# Designing a nanobody against an archaeal GINS protein

The target was the DNA replication complex GINS family protein from Nitrosopumilaceae, possibly a single domain of it.

Target sequence: MENIKELIEEINSRKPKDYEKMSIKEVSNELHKVMEFEQMIVKKIKLFEDDHQEPDLIKYAKMIYKKIIERETSLIQETYLKKIDSQYLNS

Starting nanobody, numbered sequentially along the chain: QVQLQESGGGLVQPGGSLRLSCAASGSISSFDMLGWYRQAPGKQRELVAAILSTGFIKYADSVKGRFTISRDNAKNTVYLQMNSLKPEDTAVYYCTAYSLEYDVMYWGQGTQVTVSS

Predicted starting complex, target first:
């Protein structure tokens, strides 16, 4: 990722995986992977901001990555809870 | 072996409040999920509230805005603050803890909550 436009393309191309087909352990690991992706985005945005790259695109990138990370982590955590609940409800 | 002990249940009028406590015999910081389930007579046990080790919290739709789950890791205690109680909240409430490492769900013995005028 060498510029803010390429980072925006990576963020926008990201799609949630089919977590319902995963095991509880696999879903837990996916949460870790999303958090690592977020850390990489935050570091890249900081570098481009310090490099004075296109400030309107920086603002846009900040908005979209937060929405995508929130959506993915929420879906993963909801799925994790559903799997625990299904496994142990009245079993 | 982890033991969970609920307290704080009882009889309360509609619109009242109760605070349930769940004391654990070991560290609660090691669990992937801490939760409260409830079971009314003749009904299946249902999730009321859960808190993940990440801090993510989920409530059943029927209790959103009225109930609050929290934890105190130093006291190894999980709480359920129940406000604006309704007769349909009447149930036995169970404290739970899930360990991903051992793939085990621990359950308390339950505490009765009765909401009646």
């Amino acid at each position: 990722m060498e510029n803010i436009k390429e980072l925006i393309e990576e963020i926008n191309s990201r799609k949630p995986k089919d977590y319902e087909k995963m095991s509880i352990k696999e879903v837990s690991n996916e949460l870790h992977k999303v958090m690592e992706f977020e850390q990489m985005i935050v570091k890249k945005i900081k570098l481009f901001e310090d490099d004075h790259q296109e400030p309107d695109l920086i603002k846009y990138a900040k908005m979209i990555y937060k929405k995508i990370i929130e959506r993915e982590t929420s879906l993963i955590q909801e799925t994790y809870l559903k799997k625990i609940d299904s496994q142990y409800l009245n079993s | 072996q982890v033991q969970l002990q609920e307290s704080g249940g009882g009889l309360v009028q509609p619109g009242g409040s109760l605070r349930l406590s769940c004391a654990a015999s070991g560290s609660i910081s090691s669990f992937d999920m801490l939760g409260w389930y409830r079971q009314a007579p003749g009904k299946q046990r249902e999730l009321v509230a859960a808190i993940l080790s990440t801090g993510f919290i989920k409530y059943a739709d029927s209790v959103k805005g009225r109930f609050t789950i929290s934890r105190d890791n130093a006291k190894n205690t999980v709480y359920l603050q129940m406000n604006s109680l309704k007769p349909e909240d009447t149930a036995v409430y169970y404290c739970t803890a899930y360990s991903l490492e051992y793939d085990v769900m621990y359950w308390g013995q339950g505490t009765q909550v009765t909401v009646s005028s």

All structures and binding outcomes described here were computed rather than measured.

## 1. Positions 50, 56 and 103

A50->L + F56->Y + D103->A was predicted to bind far worse than the starting design, which remained the reference. In the binder's CDR2, A50 had rested against target L81, and F56 against target Q77, E78 and L81. In CDR3, D103 had hydrogen-bonded to target Q87 and, through a backbone bond, to Y88. The variant could not be placed reliably, so the cause was unresolved.

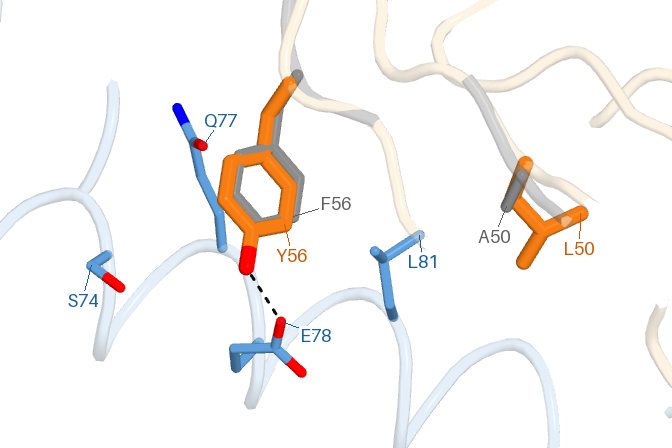
Binder edits F56->Y and A50->L near target Q77, E78 and L81, with old side chains gray, new ones orange and target residues blue. The close-ups each come from a single predicted structure, whose polar contacts are dashed; only those that persist from model to model count as bonds in the text.

## 2. Positions 103, 104 and 105

With D103->G + V104->A + M105->A, predicted binding was improved, and this variant became the reference. Trimming CDR3 removed the hydrogen bonds of binder D103 and the packing of M105 against target Y88, leaving all three positions only grazing the target. However, binder M33 moved from target I84 to L89, T96 also reached L89, and framework R45 gained a backbone hydrogen bond with target N90. The smaller side chains may have let these neighbours settle closer.

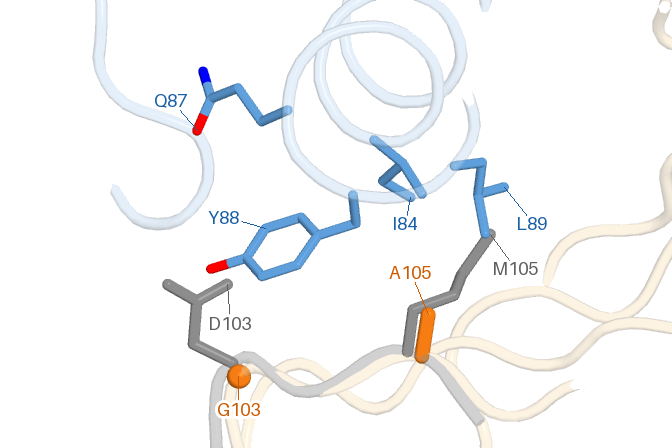
Binder edits M105->A and D103->G beside target I84, Q87, Y88 and L89.

## 3. Positions 52, 103 and 105

L52->T + G103->D + A105->G was expected to hurt and was not kept. Binder L52 had lain across target Q77, Y80 and L81. Threonine retained L81 and hydrogen-bonded to Q77 but no longer covered Y80, which also lost its hydrogen bond to binder D32 in CDR1. The restored D103 bonded to target Y88, while G105 remained marginal. Lost nonpolar cover around Y80 plausibly outweighed the polar gains.

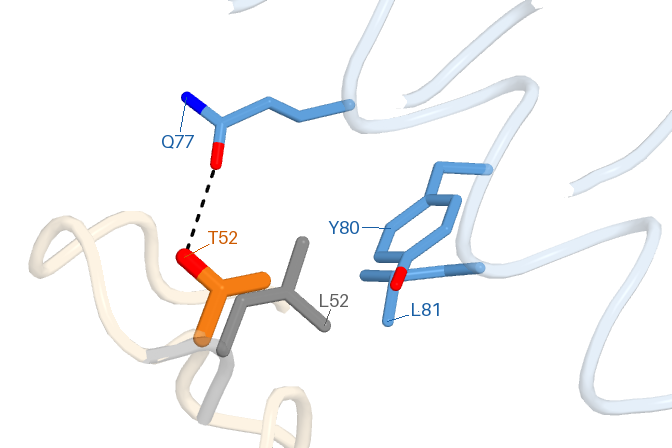
Binder edit L52->T with target Q77, Y80 and L81.

## 4. Positions 56, 96 and 105

The calculation strongly disfavored F56->L + T96->N + A105->D, so the reference stood. Binder F56 had contacted target Q77 and E78, while T96 and, faintly, A105 had touched target L89. No dependable complex emerged. Placing an amide and a carboxylate beside that leucine may have been costly, although the lost ring at 56 could also have mattered.

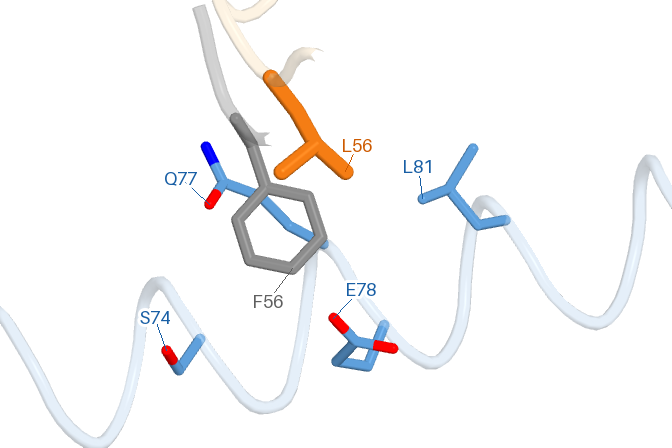
Binder edit F56->L with target S74, Q77, E78 and L81.

## 5. Positions 54, 56 and 103

T54->A + F56->S + G103->F was predicted to be very harmful and was dropped. It removed the binder hydroxyl that bonded to target Q77 and the ring lying against Q77 and E78, and added bulk where glycine had skimmed target Y88. With the binding mode uncertain, these effects could not be separated.

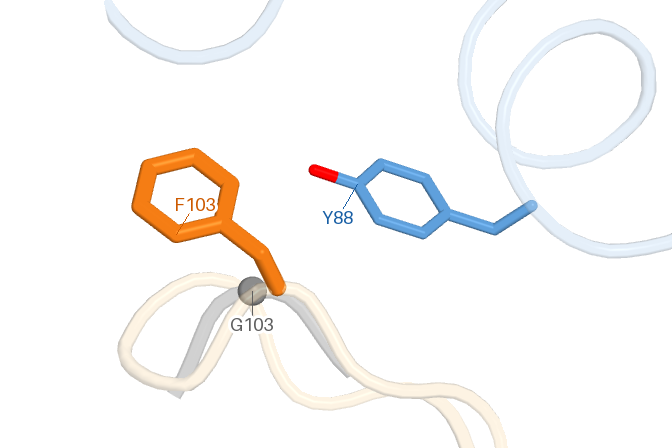
Binder edit G103->F near target Y88, with the variant laid onto the earlier design's pose.

## 6. Positions 32, 56 and 98

Predicted binding fell sharply with D32->T + F56->Y + Y98->A, leaving the reference unchanged. Binder D32 had both touched and hydrogen-bonded to target Y80, whereas threonine only brushed target S28. In CDR3, Y98 had covered target I84 and Y88, but alanine met Y80 instead. Binder Y56 kept only target Q77, and R45 lost its bond to target N90. Stripping the ring from the I84 and Y88 patch probably contributed.

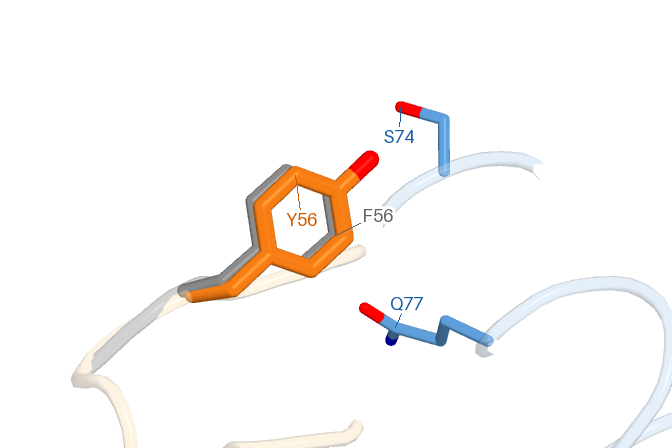
Binder edit F56->Y near target S74 and Q77, with the old binder laid onto the new pose.

## 7. Positions 50, 98 and 104

A50->Y + Y98->H + A104->Y was predicted to bind much worse and was set aside. The nanobody docked differently. Binder position 50 left target L81 for M35 and a hydrogen bond to E38, H98 exchanged target I84 and Y88 for Y80, and position 104 lost its light touch on Y88. A tyrosine may not have fitted where A50 had sat.

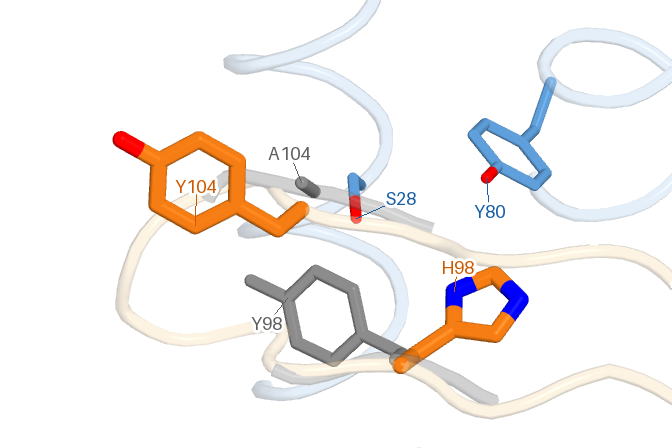
Binder edits Y98->H and A104->Y with target S28 and Y80, the old binder laid onto the new pose.

## 8. Positions 58, 98 and 104

K58->Y + Y98->H + A104->T was expected to hurt considerably and was not carried forward. At binder position 58 in CDR2, tyrosine preserved contact with target L81 but could not replace the lysine's salt bridge to E78. Binder H98 kept target I84 and Y88 and bonded to Y80, while T104 had no lasting contact. Although binder L100 reached target S28, the D32 bond to Y80, the M33 contact with L89 and the R45 bond to N90 all disappeared. The broken charge pair was one likely cost.

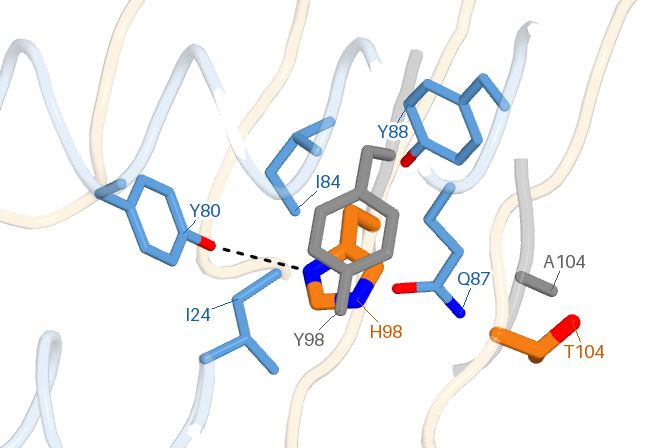
Binder edits Y98->H and A104->T with target I24, Y80, I84, Q87 and Y88.

## 9. Positions 32, 54 and 56

For D32->V + T54->M + F56->G, predicted binding was greatly reduced, and the reference was retained. The edits removed the binder's hydrogen-bonding groups facing target Y80 and Q77, together with the ring against Q77 and E78. No trustworthy arrangement was found, perhaps because several anchors went at once.

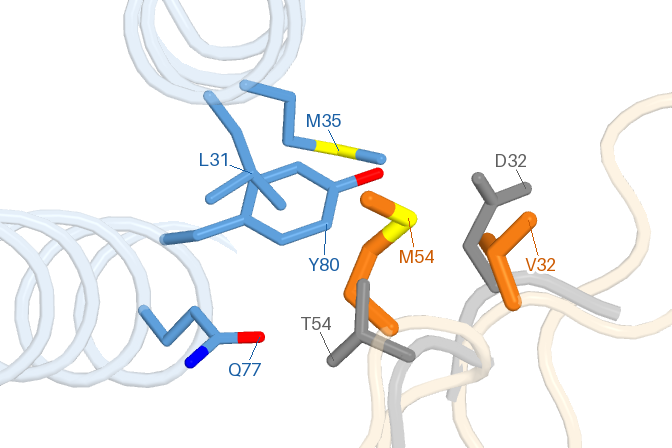
Binder edits T54->M and D32->V near target L31, M35, Q77 and Y80, with the variant laid onto the earlier design's pose.

## 10. Positions 52, 103 and 105

L52->F + G103->D + A105->F was favored by the calculation and became the reference. Binder F52 kept target Q77, Y80 and L81 and extended to L31, bridging two helical segments. F105 covered target I84, Y88 and L89, where alanine had made little contact, and D103 hydrogen-bonded to Y88.

Binder D32 gained a bond to target S28, M33 moved from L89 to Y80, and framework L47 replaced A50 against L81. The R45 bond to target N90 was lost. Since variant 3 had also restored D103, the two rings were the likelier source of the gain, presumably by burying more nonpolar surface.

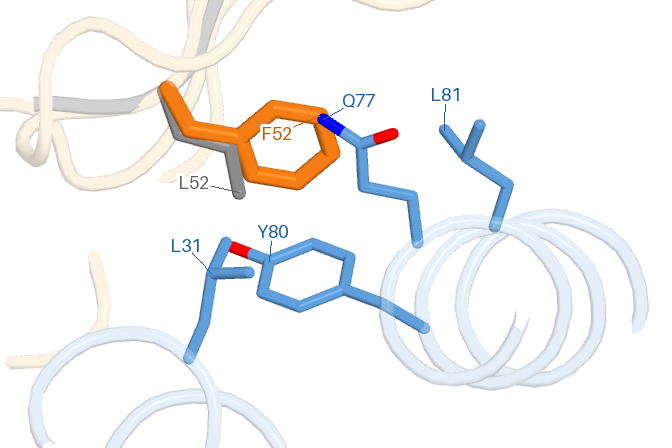
Binder edit L52->F with target L31, Q77, Y80 and L81, the old binder laid onto the new pose.

## 11. Positions 52, 57 and 105

F52->L + I57->T + F105->L was predicted to bind worse and was discarded. Binder L52 fell short of target L31, L105 held only Y88, and position 57 in CDR2 lost its backbone hydrogen bond with target Q77. Binder T54 and F56 returned to Q77, M33 slid from target Y80 to I84, and D32 lost its bonds to S28 and Y80. The leucines seemed too small to maintain the reference's fit.

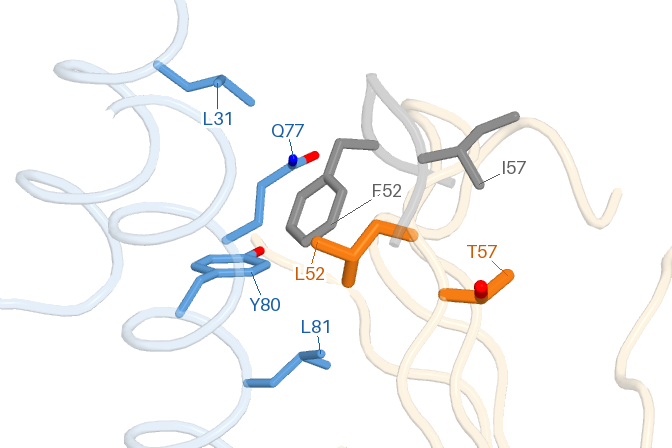
Binder edits F52->L and I57->T with target L31, Q77, Y80 and L81.

## 12. Positions 52, 98 and 105

The model strongly disfavored F52->M + Y98->I + F105->M, and the reference stayed. Each binder ring gave way to a nonaromatic side chain that reached less of the target: M52 lost L31, I98 lost I24 and Y80, and M105 lost I84. Binder L100 picked up target Y88, but D32 let go of S28 and Y80. Hydrophobicity alone was apparently no substitute for broad, rigid rings.

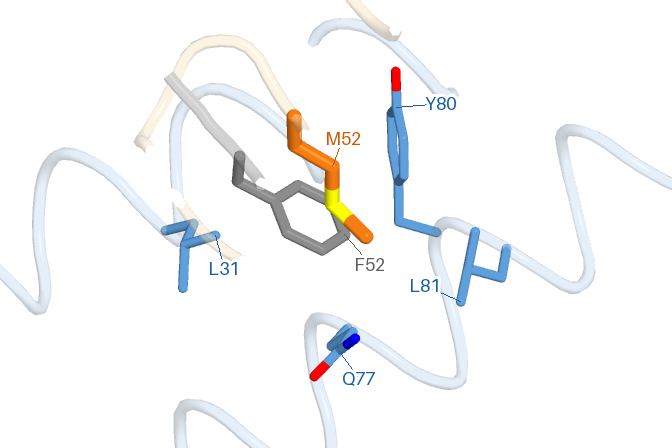
Binder edit F52->M with target L31, Q77, Y80 and L81.

## 13. Positions 56, 99 and 102

F56->Y + S99->D + Y102->R was expected to help and was adopted as the reference. In variant 10, binder F56 had come to lie among target L31, V34, M35, I69 and T73. Tyrosine preserved that packing and added a hydrogen bond to target E38. CDR3 positions 99 and 102 made no persistent target contact before or after, so the hydroxyl was the most visible explanation, though it was not isolated. The same edit had appeared in variants 1 and 6, with different companions and before the ring occupied this site.

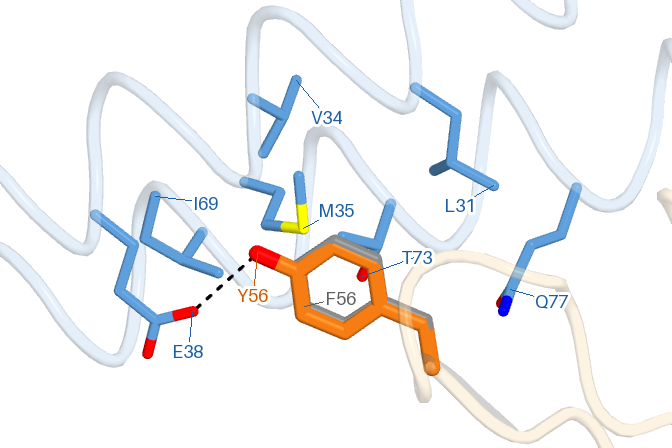
Binder edit F56->Y among target L31, V34, M35, E38, I69, T73 and Q77.

## 14. Positions 54, 56 and 103

Predicted binding was much reduced by T54->L + Y56->D + D103->S, which was not kept. Binder D56 retained only target M35 from the tyrosine's site and brought a negative charge close to E38, probably adding repulsion to lost packing. L54 kept target H32 and M35 but lost L31, and S103 retained just a backbone bond with Q87. Binder D32 also released target S28 and Y80. New contacts from binder K58, Y98 and W107 evidently did not compensate.

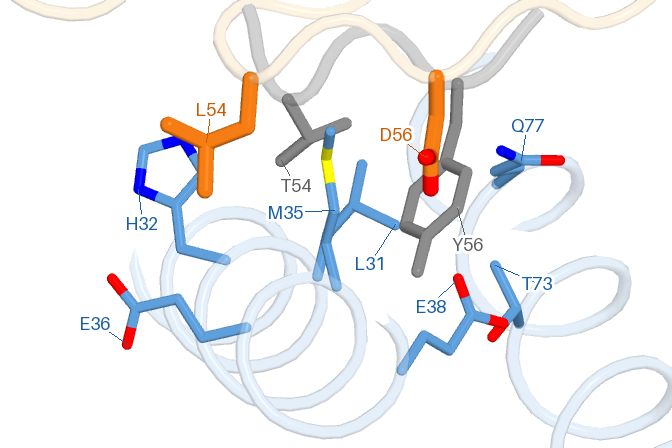
Binder edits Y56->D and T54->L with target L31, H32, M35, E38 and Q77.

## 15. Positions 52, 100 and 103

F52->Y + L100->D + D103->R was predicted to be severely harmful, so the reference held. The edits added a hydroxyl to the binder ring beside target L31 and L81, charged a CDR3 position that had rested on target I24 and K25, and reversed the charge of the residue bonded to Q87 and Y88. Any could have been responsible, as the complex was too uncertain to interpret.

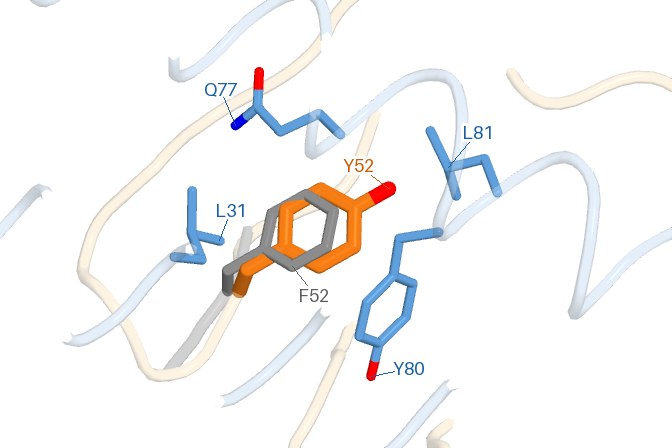
Binder edit F52->Y near target L31, Q77, Y80 and L81, with the variant laid onto the earlier design's pose.

## 16. Positions 33, 52 and 105

M33->Q + F52->L + F105->P was predicted to bind far worse and was not adopted. The pose shifted. Binder position 33 left target Y80 and L81 for I84 and a hydrogen bond to Y88, L52 again missed L31, and P105 traded I84 for Q87. Binder T54 and Y56 moved back to target Q77, while D32 lost S28 and L47 lost L81. As in variant 11, this suggested that the rings at 52 and 105 helped hold CDR2 in place.

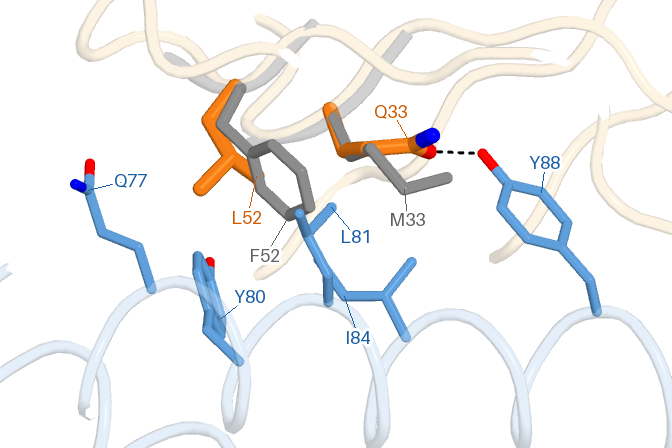
Binder edits F52->L and M33->Q with target Q77, Y80, L81, I84 and Y88, the old binder laid onto the new pose.

## The resulting design

Variant 13 was the best overall, with a confidently modelled interface and far better predicted binding than the start. Its net edits were L52->F + F56->Y + S99->D + Y102->R + V104->A + M105->F.

Final sequence: QVQLQESGGGLVQPGGSLRLSCAASGSISSFDMLGWYRQAPGKQRELVAAIFSTGYIKYADSVKGRFTISRDNAKNTVYLQMNSLKPEDTAVYYCTAYDLERDAFYWGQGTQVTVSS

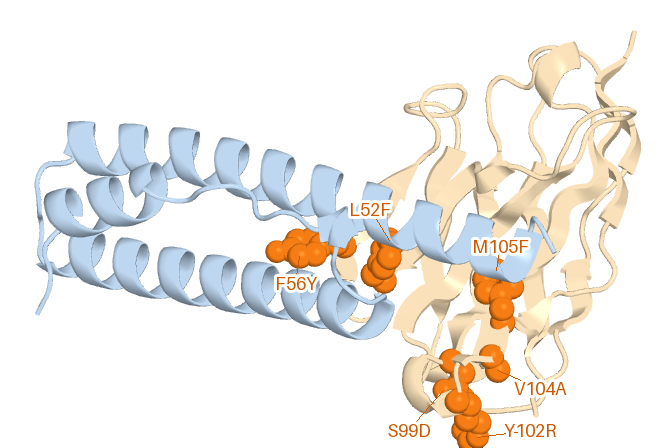
The whole final complex, with the target pale blue, the binder pale orange and side chains that differ from the start as orange spheres.

## What this target wants

The predictions favored aromatic side chains spread across the target's helices. Binder F52 spanned target L31, Q77, Y80 and L81, and Y56 filled the site around V34, M35 and I69 while bonding to E38. Binder Y98 and F105 shared target I84 and Y88, supported by nonpolar M33, L47 and L100.

Around these rings, the favored polar contacts were binder D32 with target S28 and Y80, Y37 with D85, the K58 salt bridge with E78, and D103 with Q87 and Y88. The last was not essential, since variant 2 improved in the model without it.

Because edits always came in groups, the cautions are inferences. The calculations argued against replacing the four rings with smaller or nonaromatic side chains, placing an acid at binder position 56 beside target E38, enlarging A50, or giving up the charges at binder positions 32 and 58.